# Tuning a minibinder against a UPF0102 protein

The target is the UPF0102 protein ENS81_13935 from a Planctomycetota bacterium, and the binder is a 67-residue miniprotein. Nothing here was measured: every structure and every effect on binding is a model's prediction.

Target sequence: MKLSAKARAAEDAAADFLRRRGYKIAQRNFATRLGEIDIVALDDAMVVFVEVKSRSADDFGAPEVAVDKAKRARLRRVAQLFLERHNLTDMPCRFDVIALTRAPSGEGWDIELFQDAF

Starting binder: MTIEERAKELYEKARELISKHGKIGAVGIRATPKGEKAITVPWDDAPEELKEYFRQAAKRFEKFLEQ

Predicted starting complex, target first:
């Protein structure tokens, strides 16, 4: 278990947001020696690999949603391992980014979903 | 949802991704009988070999959903 209480809260909020959007959460924190995918979800017949990004308390504005080229490659390799483990390598899939910023009240999150982000 | 309905859904999602990205998904579908370029027509017009490929994929997907 490697998640801080703050990181867990953001990921819980992301999962809830995705469920409200009709996604089914298949797995959270899928970890391999190559890296980790924060959330694996299903959007109808599409397997969606979700990167959760949250803004720290000291930053103003929305979290940076870009995922650099090296991390994209790593996440694709980890996604391939998930698909192989579950015999889903012939499924359509995509990567989404979900960006969370702490609401000004300190209660809840401002959440933005970027589908097919990379 | 029947296996046939799921297979159609998977096929059409794959066709959409190929149109948008030139390949299917993050890792692509590597083992279709005709490759990604064969996924170019609506489901009803697709070759029977491709339909059967996606019916088998649908069975695996349905099993995964039941976990």
């Amino acid at each position: 278990m490697k998640l801080s209480a703050k990181a867990r809260a953001a990921e819980d909020a992301a999962a809830d947001f995705l469920r409200r959007r009709g996604y089914k959460i298949a797995q959270r924190n899928f970890a391999t020696r190559l890296g980790e995918i924060d959330i694996v979800a299903l959007d109808d017949a599409m397997v969606v690999f979700v990167e959760v990004k949250s803004r720290s308390a000291d930053d103003f504005g929305a979290p940076e949603v870009a995922v650099d080229k090296a991390k994209r490659a790593r996440l694709r390799r980890v996604a391939q391992l998930f698909l192989e483990r579950h015999n889903l390598t012939d499924m359509p899939c995509r990567f989404d980014v979900i960006a969370l910023t702490r609401a000004p009240s300190g209660e809840g999150w401002d959440i933005e979903l970027f589908q097919d982000a990379f | 949802m029947t296996i046939e309905e799921r297979a159609k859904e998977l096929y059409e999602k794959a066709r959409e991704l190929i149109s948008k990205h030139g390949k299917i998904g993050a890792v692509g579908i590597r083992a279709t009988p005709k490759g990604e370029k064969a996924i170019t027509v609506p489901w009803d017009d697709a070759p029977e070999e491709l339909k059967e490929y996606f019916r088998q994929a649908a069975k695996r997907f349905e099993k995964f959903l039941e976990q």

The binder presents two helices and the loop between them. On helix 1, Leu10, Lys13 and Leu17 cover the target's Ala45, Met46, Met91 and Pro92, while Lys20 and His21 reach its Asp116. The loop rests against the target's Gln80, Cys93 and Phe95. On helix 2, Phe61 and Phe64 meet a largely nonpolar patch around the target's Leu42, and Arg60 pairs with its Asp90.

Each trial is compared with the template, the best design so far. Substitutions always refer to the binder.

## Trial 1

As far as binding the target goes, p.Ala26Pro is predicted to be neutral. Proline leans on the target's Phe95 just as alanine does, while the binder's Lys20 loses its salt bridge to Asp116. The starting design remains the template.

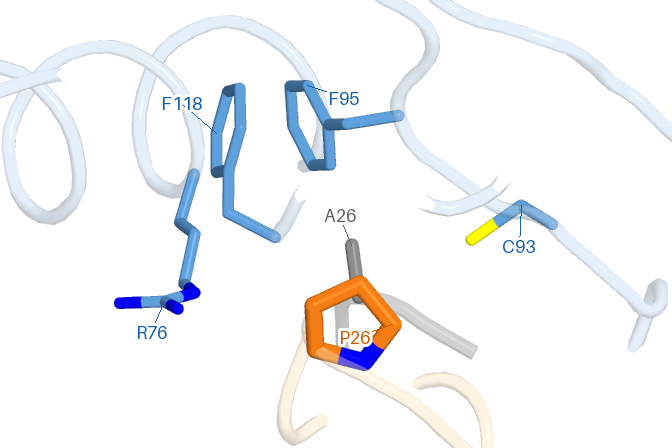
p.Ala26Pro near the target's Arg76, Cys93 and Phe95, with the old side chain gray, the new one orange and target residues blue. Only one of the repeated predictions is pictured each time, with dashes for its possible hydrogen bonds; the text follows the consensus of the predictions, so the two can differ.

## Trial 2

The model suggests that p.His21Glu + p.Ile29Tyr + p.Leu65Phe leaves affinity lower than before. No reliable pose emerges, so the cause is unclear. One suspect is position 21, where a histidine that hydrogen-bonds to the target's Asp116 becomes an acid that could repel it.

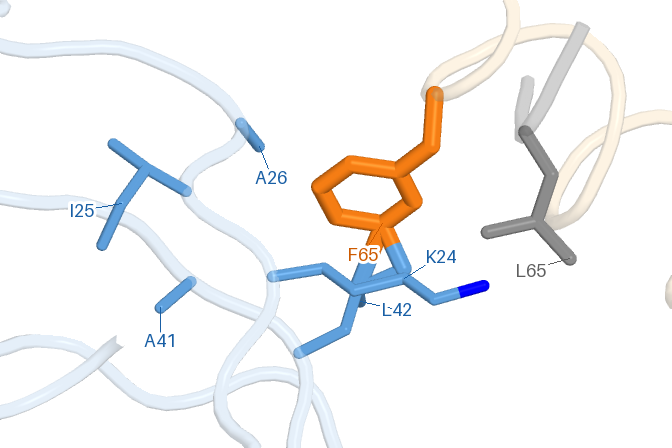
p.Leu65Phe near the target's Lys24, Ala26 and Leu42.

## Trial 3

Predicted affinity after p.Leu10Ala + p.Gly25Ser + p.Val27Gly stands about level with the template's. The binder shifts, and its Ser25 hydrogen-bonds to the target's Asp116 and Phe118 backbone. However, Ala10 gives up the target's Met91 and Pro92, and Gly27 lets go of Gln80 and Cys93. Gains and losses may cancel, and the template stays.

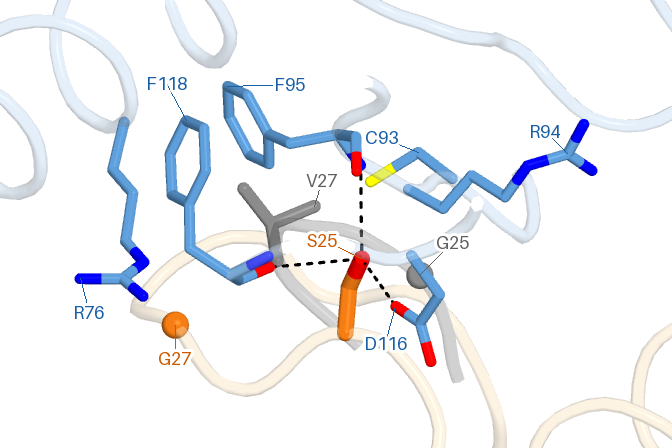
p.Val27Gly and p.Gly25Ser near the target's Arg76, Asp116 and Phe118, with the old binder laid onto the new pose.

## Trial 4

Where p.Glu9Phe + p.Tyr53Ile + p.Phe64Tyr is introduced, computed affinity slips. The model cannot place this variant with confidence. The original residues touch the target's Ala45, Asp90 and the patch around Phe82, respectively, so the trouble could lie at any of these sites.

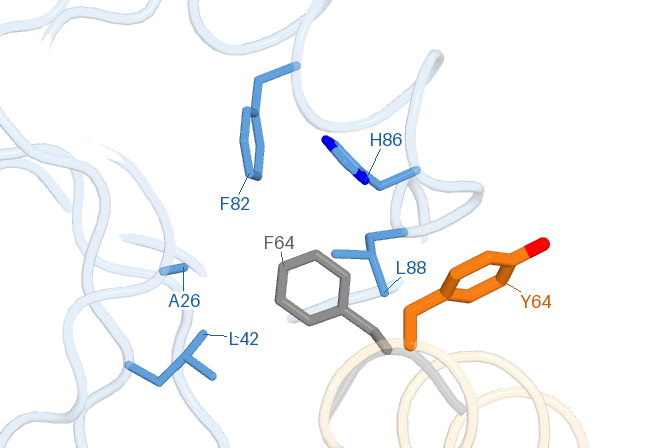
p.Phe64Tyr near the target's Phe82, His86 and Leu88, with the variant laid onto the earlier pose.

## Trial 5

With p.Lys13Phe + p.Ala26Arg, the binder is expected to bind worse. Its pose is uncertain. Phenylalanine removes a positive charge from helix 1 near the target's acidic Asp43 and Asp44, and arginine adds one to the loop near the target's Arg76. Either could be unfavorable.

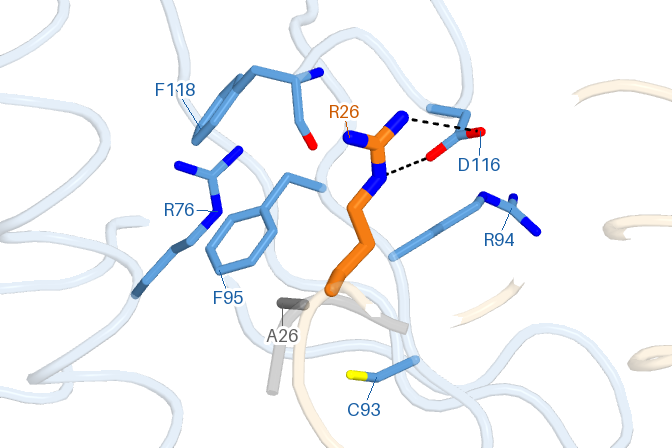
p.Ala26Arg near the target's Arg76, Arg94 and Phe95.

## Trial 6

For predicted binding, p.Leu10Ala + p.Ala26Pro + p.Phe61Leu is strongly beneficial. Ala10, on helix 1, keeps only the target's Pro92. Pro26 now reaches the target's Arg76 and Cys93 as well as Phe95, and Leu61, on helix 2, adds Leu88 to the phenylalanine's old partners.

Smaller side chains on the helices may let the binder settle more snugly. Proline alone was neutral, and neither of the others has been isolated, so the credit is shared. This variant becomes the template.

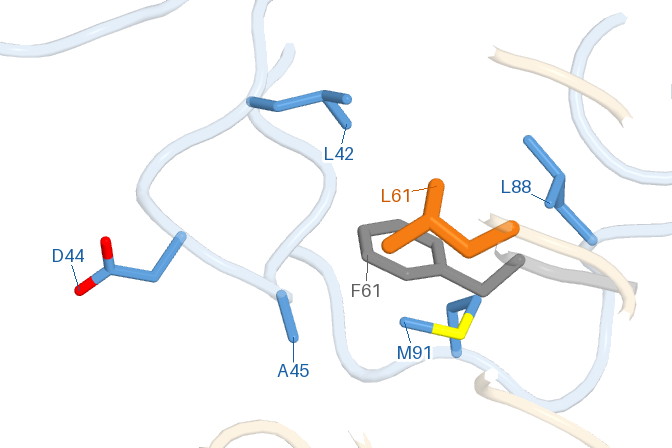
p.Phe61Leu among the target's Leu42, Ala45, Leu88 and Met91.

## Trial 7

The model suggests that p.Ala57Asn leaves affinity far lower than before. This helix 2 position trades the target's Asp90 for Met91, the binder moves, and its Tyr53 also loses Asp90. There is probably too little room here for a larger, polar side chain.

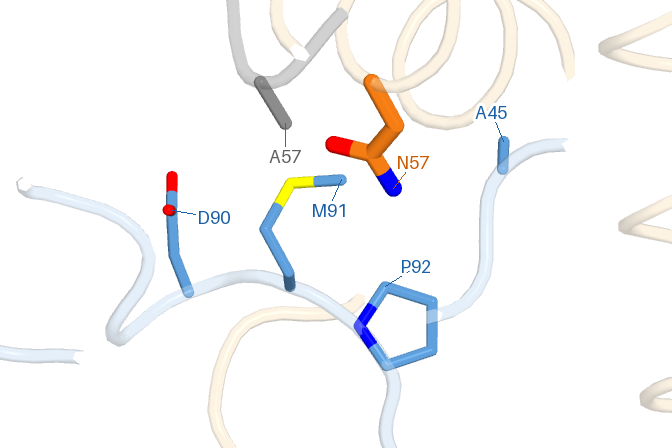
p.Ala57Asn beside the target's Asp90, Met91 and Pro92.

## Trial 8

Modelled affinity after p.Glu9Asp stands above the template's. The shorter acid on helix 1 still lies near the like charge of the target's Asp44, but it now hydrogen-bonds to the Ala45 backbone. The binder's Lys13 and Tyr53 gain hydrogen bonds to the target's Asp43 backbone and Asp90, respectively. Since the charge is unchanged, better geometry is the likely explanation. Asp9 joins the template.

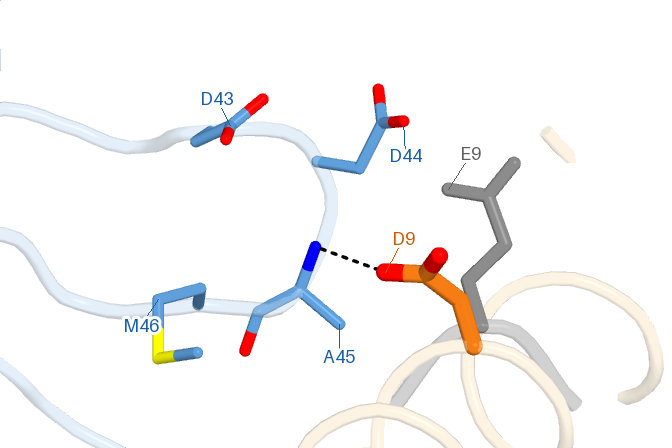
p.Glu9Asp beside the target's Asp43, Asp44 and Ala45.

## Trial 9

Where p.Ala14Gln + p.Arg60Lys + p.Phe64Tyr is made, predicted affinity falls sharply. Gln14 reaches the target's Met46 and Lys60 keeps the salt bridge to Asp90, but Tyr64 loses the target's Ala26 and Phe82. The binder also shifts, pulling its Asp9 off Ala45. No single substitution can be blamed yet.

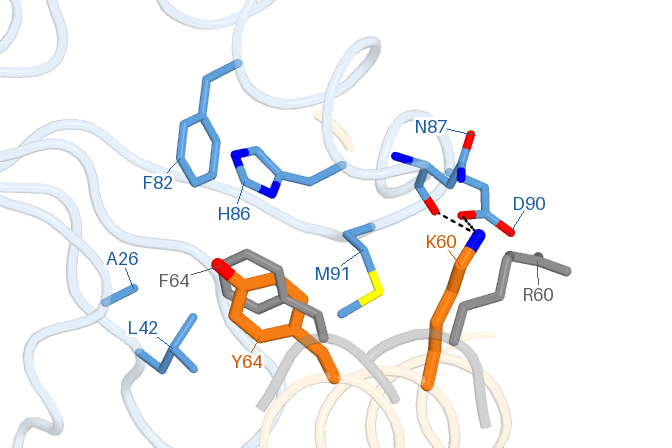
p.Phe64Tyr and p.Arg60Lys near the target's Phe82, His86 and Asp90.

## Trial 10

The combination p.Lys13Tyr + p.Val27Arg + p.Arg60His is expected to make the binder bind much worse. In an altered pose, Tyr13 lacks lysine's salt bridge to the target's Asp44, and His60 turns from Asp90 to His86. Arg27 swaps packing against the target's Gln80 and Leu83 for a backbone hydrogen bond to Arg76. Losing the charge pairs plausibly matters.

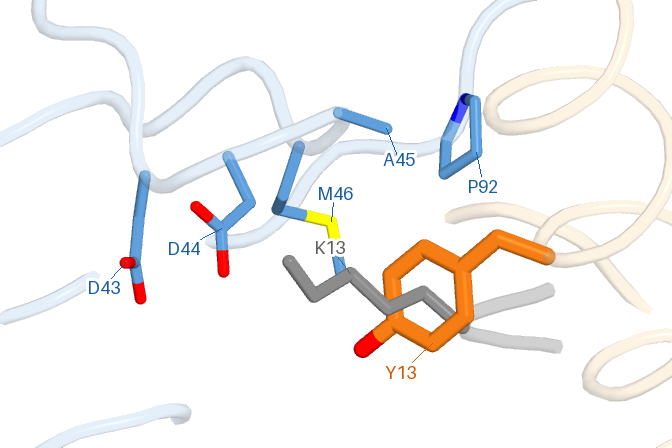
p.Lys13Tyr near the target's Asp43, Asp44 and Met46.

## Trial 11

As far as predicted binding goes, p.Met1Gln + p.Arg30Asn + p.Leu61Tyr is strongly detrimental. Gln1 and Asn30 no longer hold the target's Asp44 and Thr89. Tyr61 reaches further than leucine, hydrogen-bonding to the target's Asp43 and Met46 backbone, but the binder's Asp9 and Lys13 lose their bonds to that same stretch. New contacts may simply be displacing useful ones.

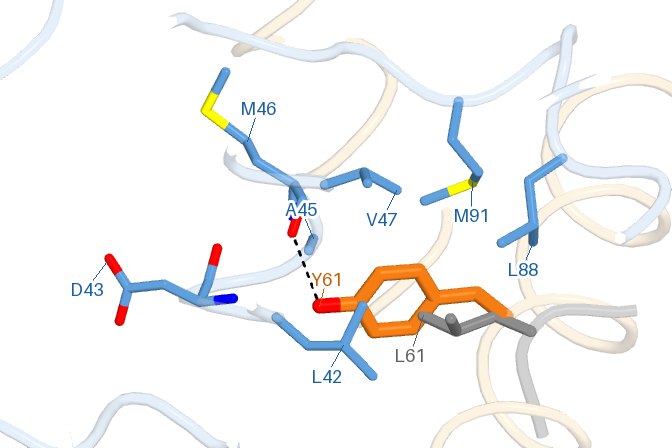
p.Leu61Tyr among the target's Leu42, Asp43, Met46 and Val47.

## Trial 12

The model suggests that p.Leu17Lys + p.Pro26Ala + p.Phe64Glu leaves affinity much lower than before. There is no trustworthy pose to inspect. Still, Lys17 and Glu64 put charges where nonpolar side chains cover the target's Met46 and Phe82, which is usually costly, and Ala26 removes the proline lying against Arg76 and Phe95.

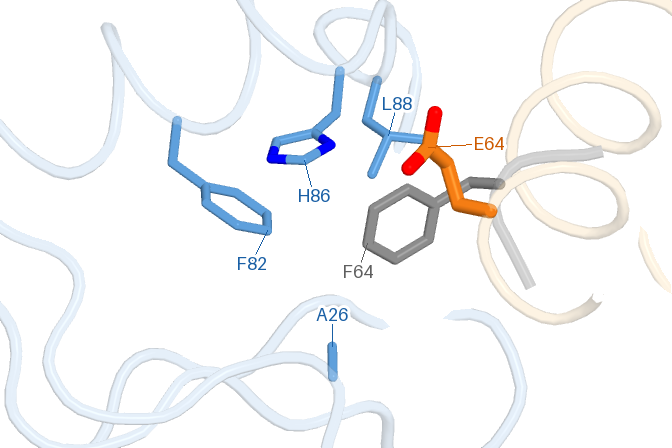
p.Phe64Glu near the target's Ala26, Phe82, His86 and Leu88.

## Trial 13

Computed affinity after p.Val27Ala stands below the template's. Valine in the binder's loop touches the target's Gln80 and Leu83, whereas alanine reaches only Gln80. The neighboring Pro26 picks up Leu83, apparently without making up the difference in this pose.

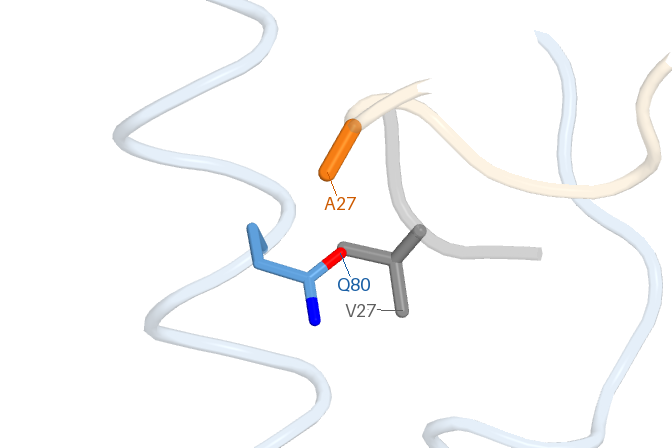
p.Val27Ala beside the target's Gln80, with the old binder laid onto the new pose.

## Trial 14

Where p.Ala10Asp + p.Ile29Met + p.Leu65Phe is introduced, predicted affinity drops steeply. The model finds no dependable placement. In the template, Ala10 and Ile29 both rest on the target's Pro92, and Leu65 on its Leu42. An acid against the proline ring looks unfavorable, though the other substitutions may contribute.

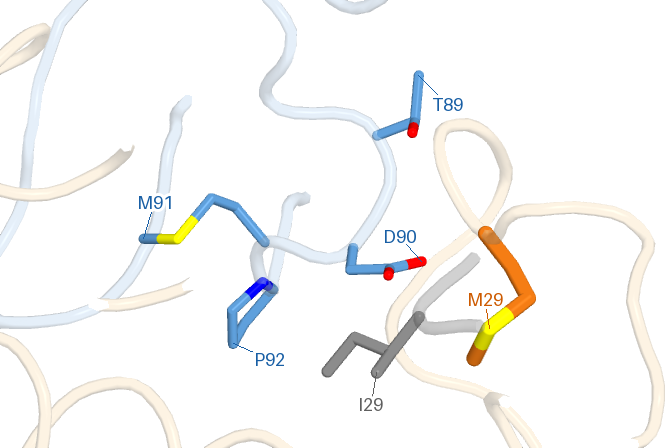
p.Ile29Met near the target's Asp90, Met91 and Pro92.

## Trial 15

On its own, p.Phe64Tyr is predicted to make the binder bind much worse. Tyrosine gains a hydrogen bond to the target's His86 and touches Leu42, but loses Phe82 and Leu88. The added hydroxyl seems to draw the ring out of its nonpolar seat, which may also help explain trials 4 and 9.

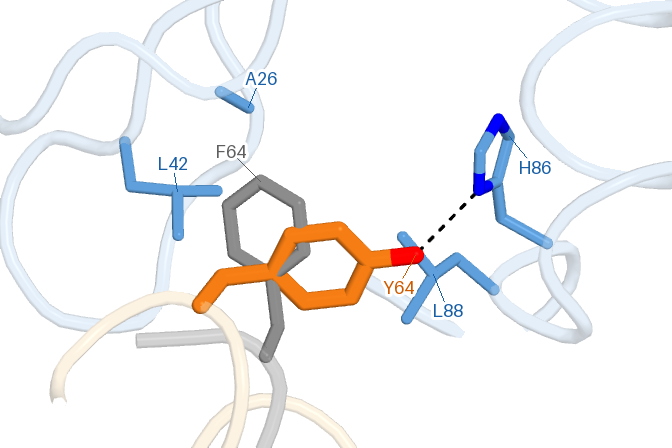
p.Phe64Tyr near the target's Leu42, His86 and Leu88, with the old binder laid onto the new pose.

## Trial 16

For modelled binding, p.Val27Ala + p.Arg60Lys is neutral. Ala27 only grazes the target's Cys93, while Lys60 keeps Asp90 and adds Leu88, Met91 and a hydrogen bond to the Asn87 backbone. Because p.Val27Ala alone was unfavorable, lysine appears to compensate, although the binder also repositions. The template is unchanged.

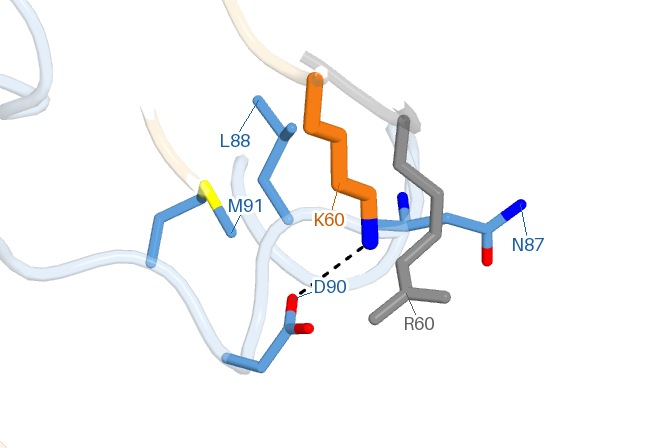
p.Arg60Lys near the target's Asn87, Leu88, Asp90 and Met91.

## Trial 17

The model suggests that p.Ala14Arg + p.Ile29Met + p.Tyr53Asp leaves affinity far lower than before. Arg14 forms a salt bridge with the target's Asp90, but Asp53 sets a negative charge beside that same residue, where tyrosine offered a hydrogen bond. Met29 also loses the target's Pro92. Repulsion and lost packing probably outweigh the new pair.

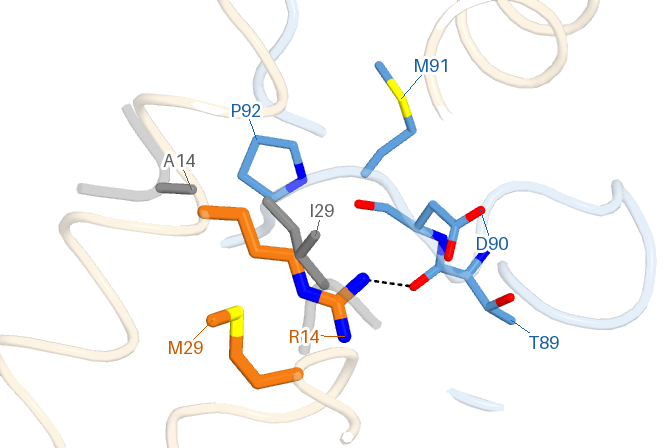
p.Ala14Arg and p.Ile29Met near the target's Thr89, Asp90 and Pro92.

## Trial 18

Predicted affinity after p.Arg6Leu + p.Arg60Lys stands above the template's. On helix 1, Leu6 sits against the target's Ala45, which arginine only brushed. Lys60 preserves arginine's contacts with the target's Asn87 and Asp90, and the binder's Lys13 switches its salt bridge from Asp44 to Asp43. Added nonpolar packing is a plausible benefit, but the substitutions are not separated here. Both are kept.

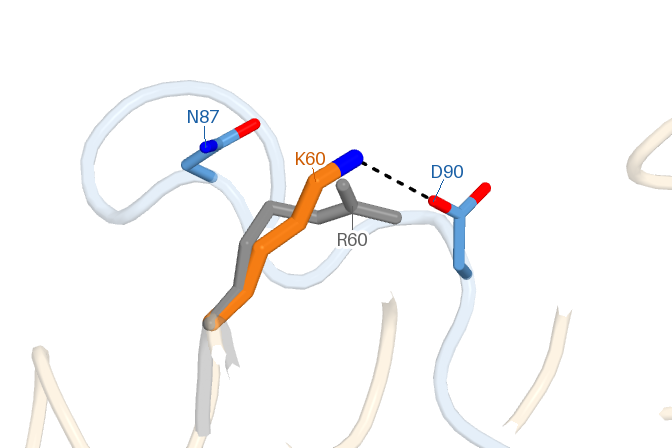
p.Arg60Lys beside the target's Asn87 and Asp90.

## The resulting design

The best design overall comes from trial 18 and carries p.Arg6Leu + p.Glu9Asp + p.Leu10Ala + p.Ala26Pro + p.Arg60Lys + p.Phe61Leu. It is predicted to bind far better than the starting design, with a confidently modelled interface.

Final binder: MTIEELAKDAYEKARELISKHGKIGPVGIRATPKGEKAITVPWDDAPEELKEYFRQAAKKLEKFLEQ

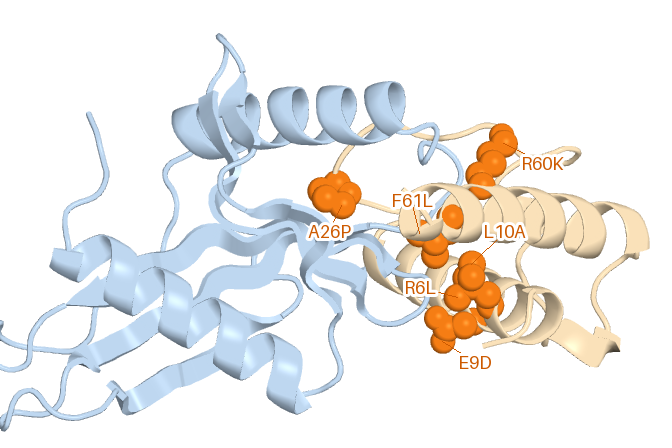
The whole final complex, with the target pale blue, the binder pale orange and side chains that differ from the start as orange spheres.

## What this target wants

The predictions favor close nonpolar packing. On the binder's helix 2, that means Leu61 against the target's Leu42, Leu88 and Met91, and Phe64 against Phe82 and His86. On helix 1, Leu6, a small Ala10 and Leu17 cover the target's Ala45, Pro92 and Met46. In the loop, Pro26 lies against the target's Arg76 and Phe95, with valine preferred to alanine at 27 when changed alone.

Around this core, the model favors partners for the target's acids: Lys13 for Asp43 or Asp44, Lys20 and His21 for Asp116, and Tyr53 plus a positive charge at 60 for Asp90. At binder position 9, aspartate fares better than glutamate and reaches the target's Ala45 backbone.

The clearest things to avoid are tyrosine at binder position 64 and asparagine in place of Ala57. More tentatively, since these changes came in combinations, the predictions argue against charges at 10, 17 and 64, a bulky tyrosine at 61, and acids facing the target's Asp90 or Asp116.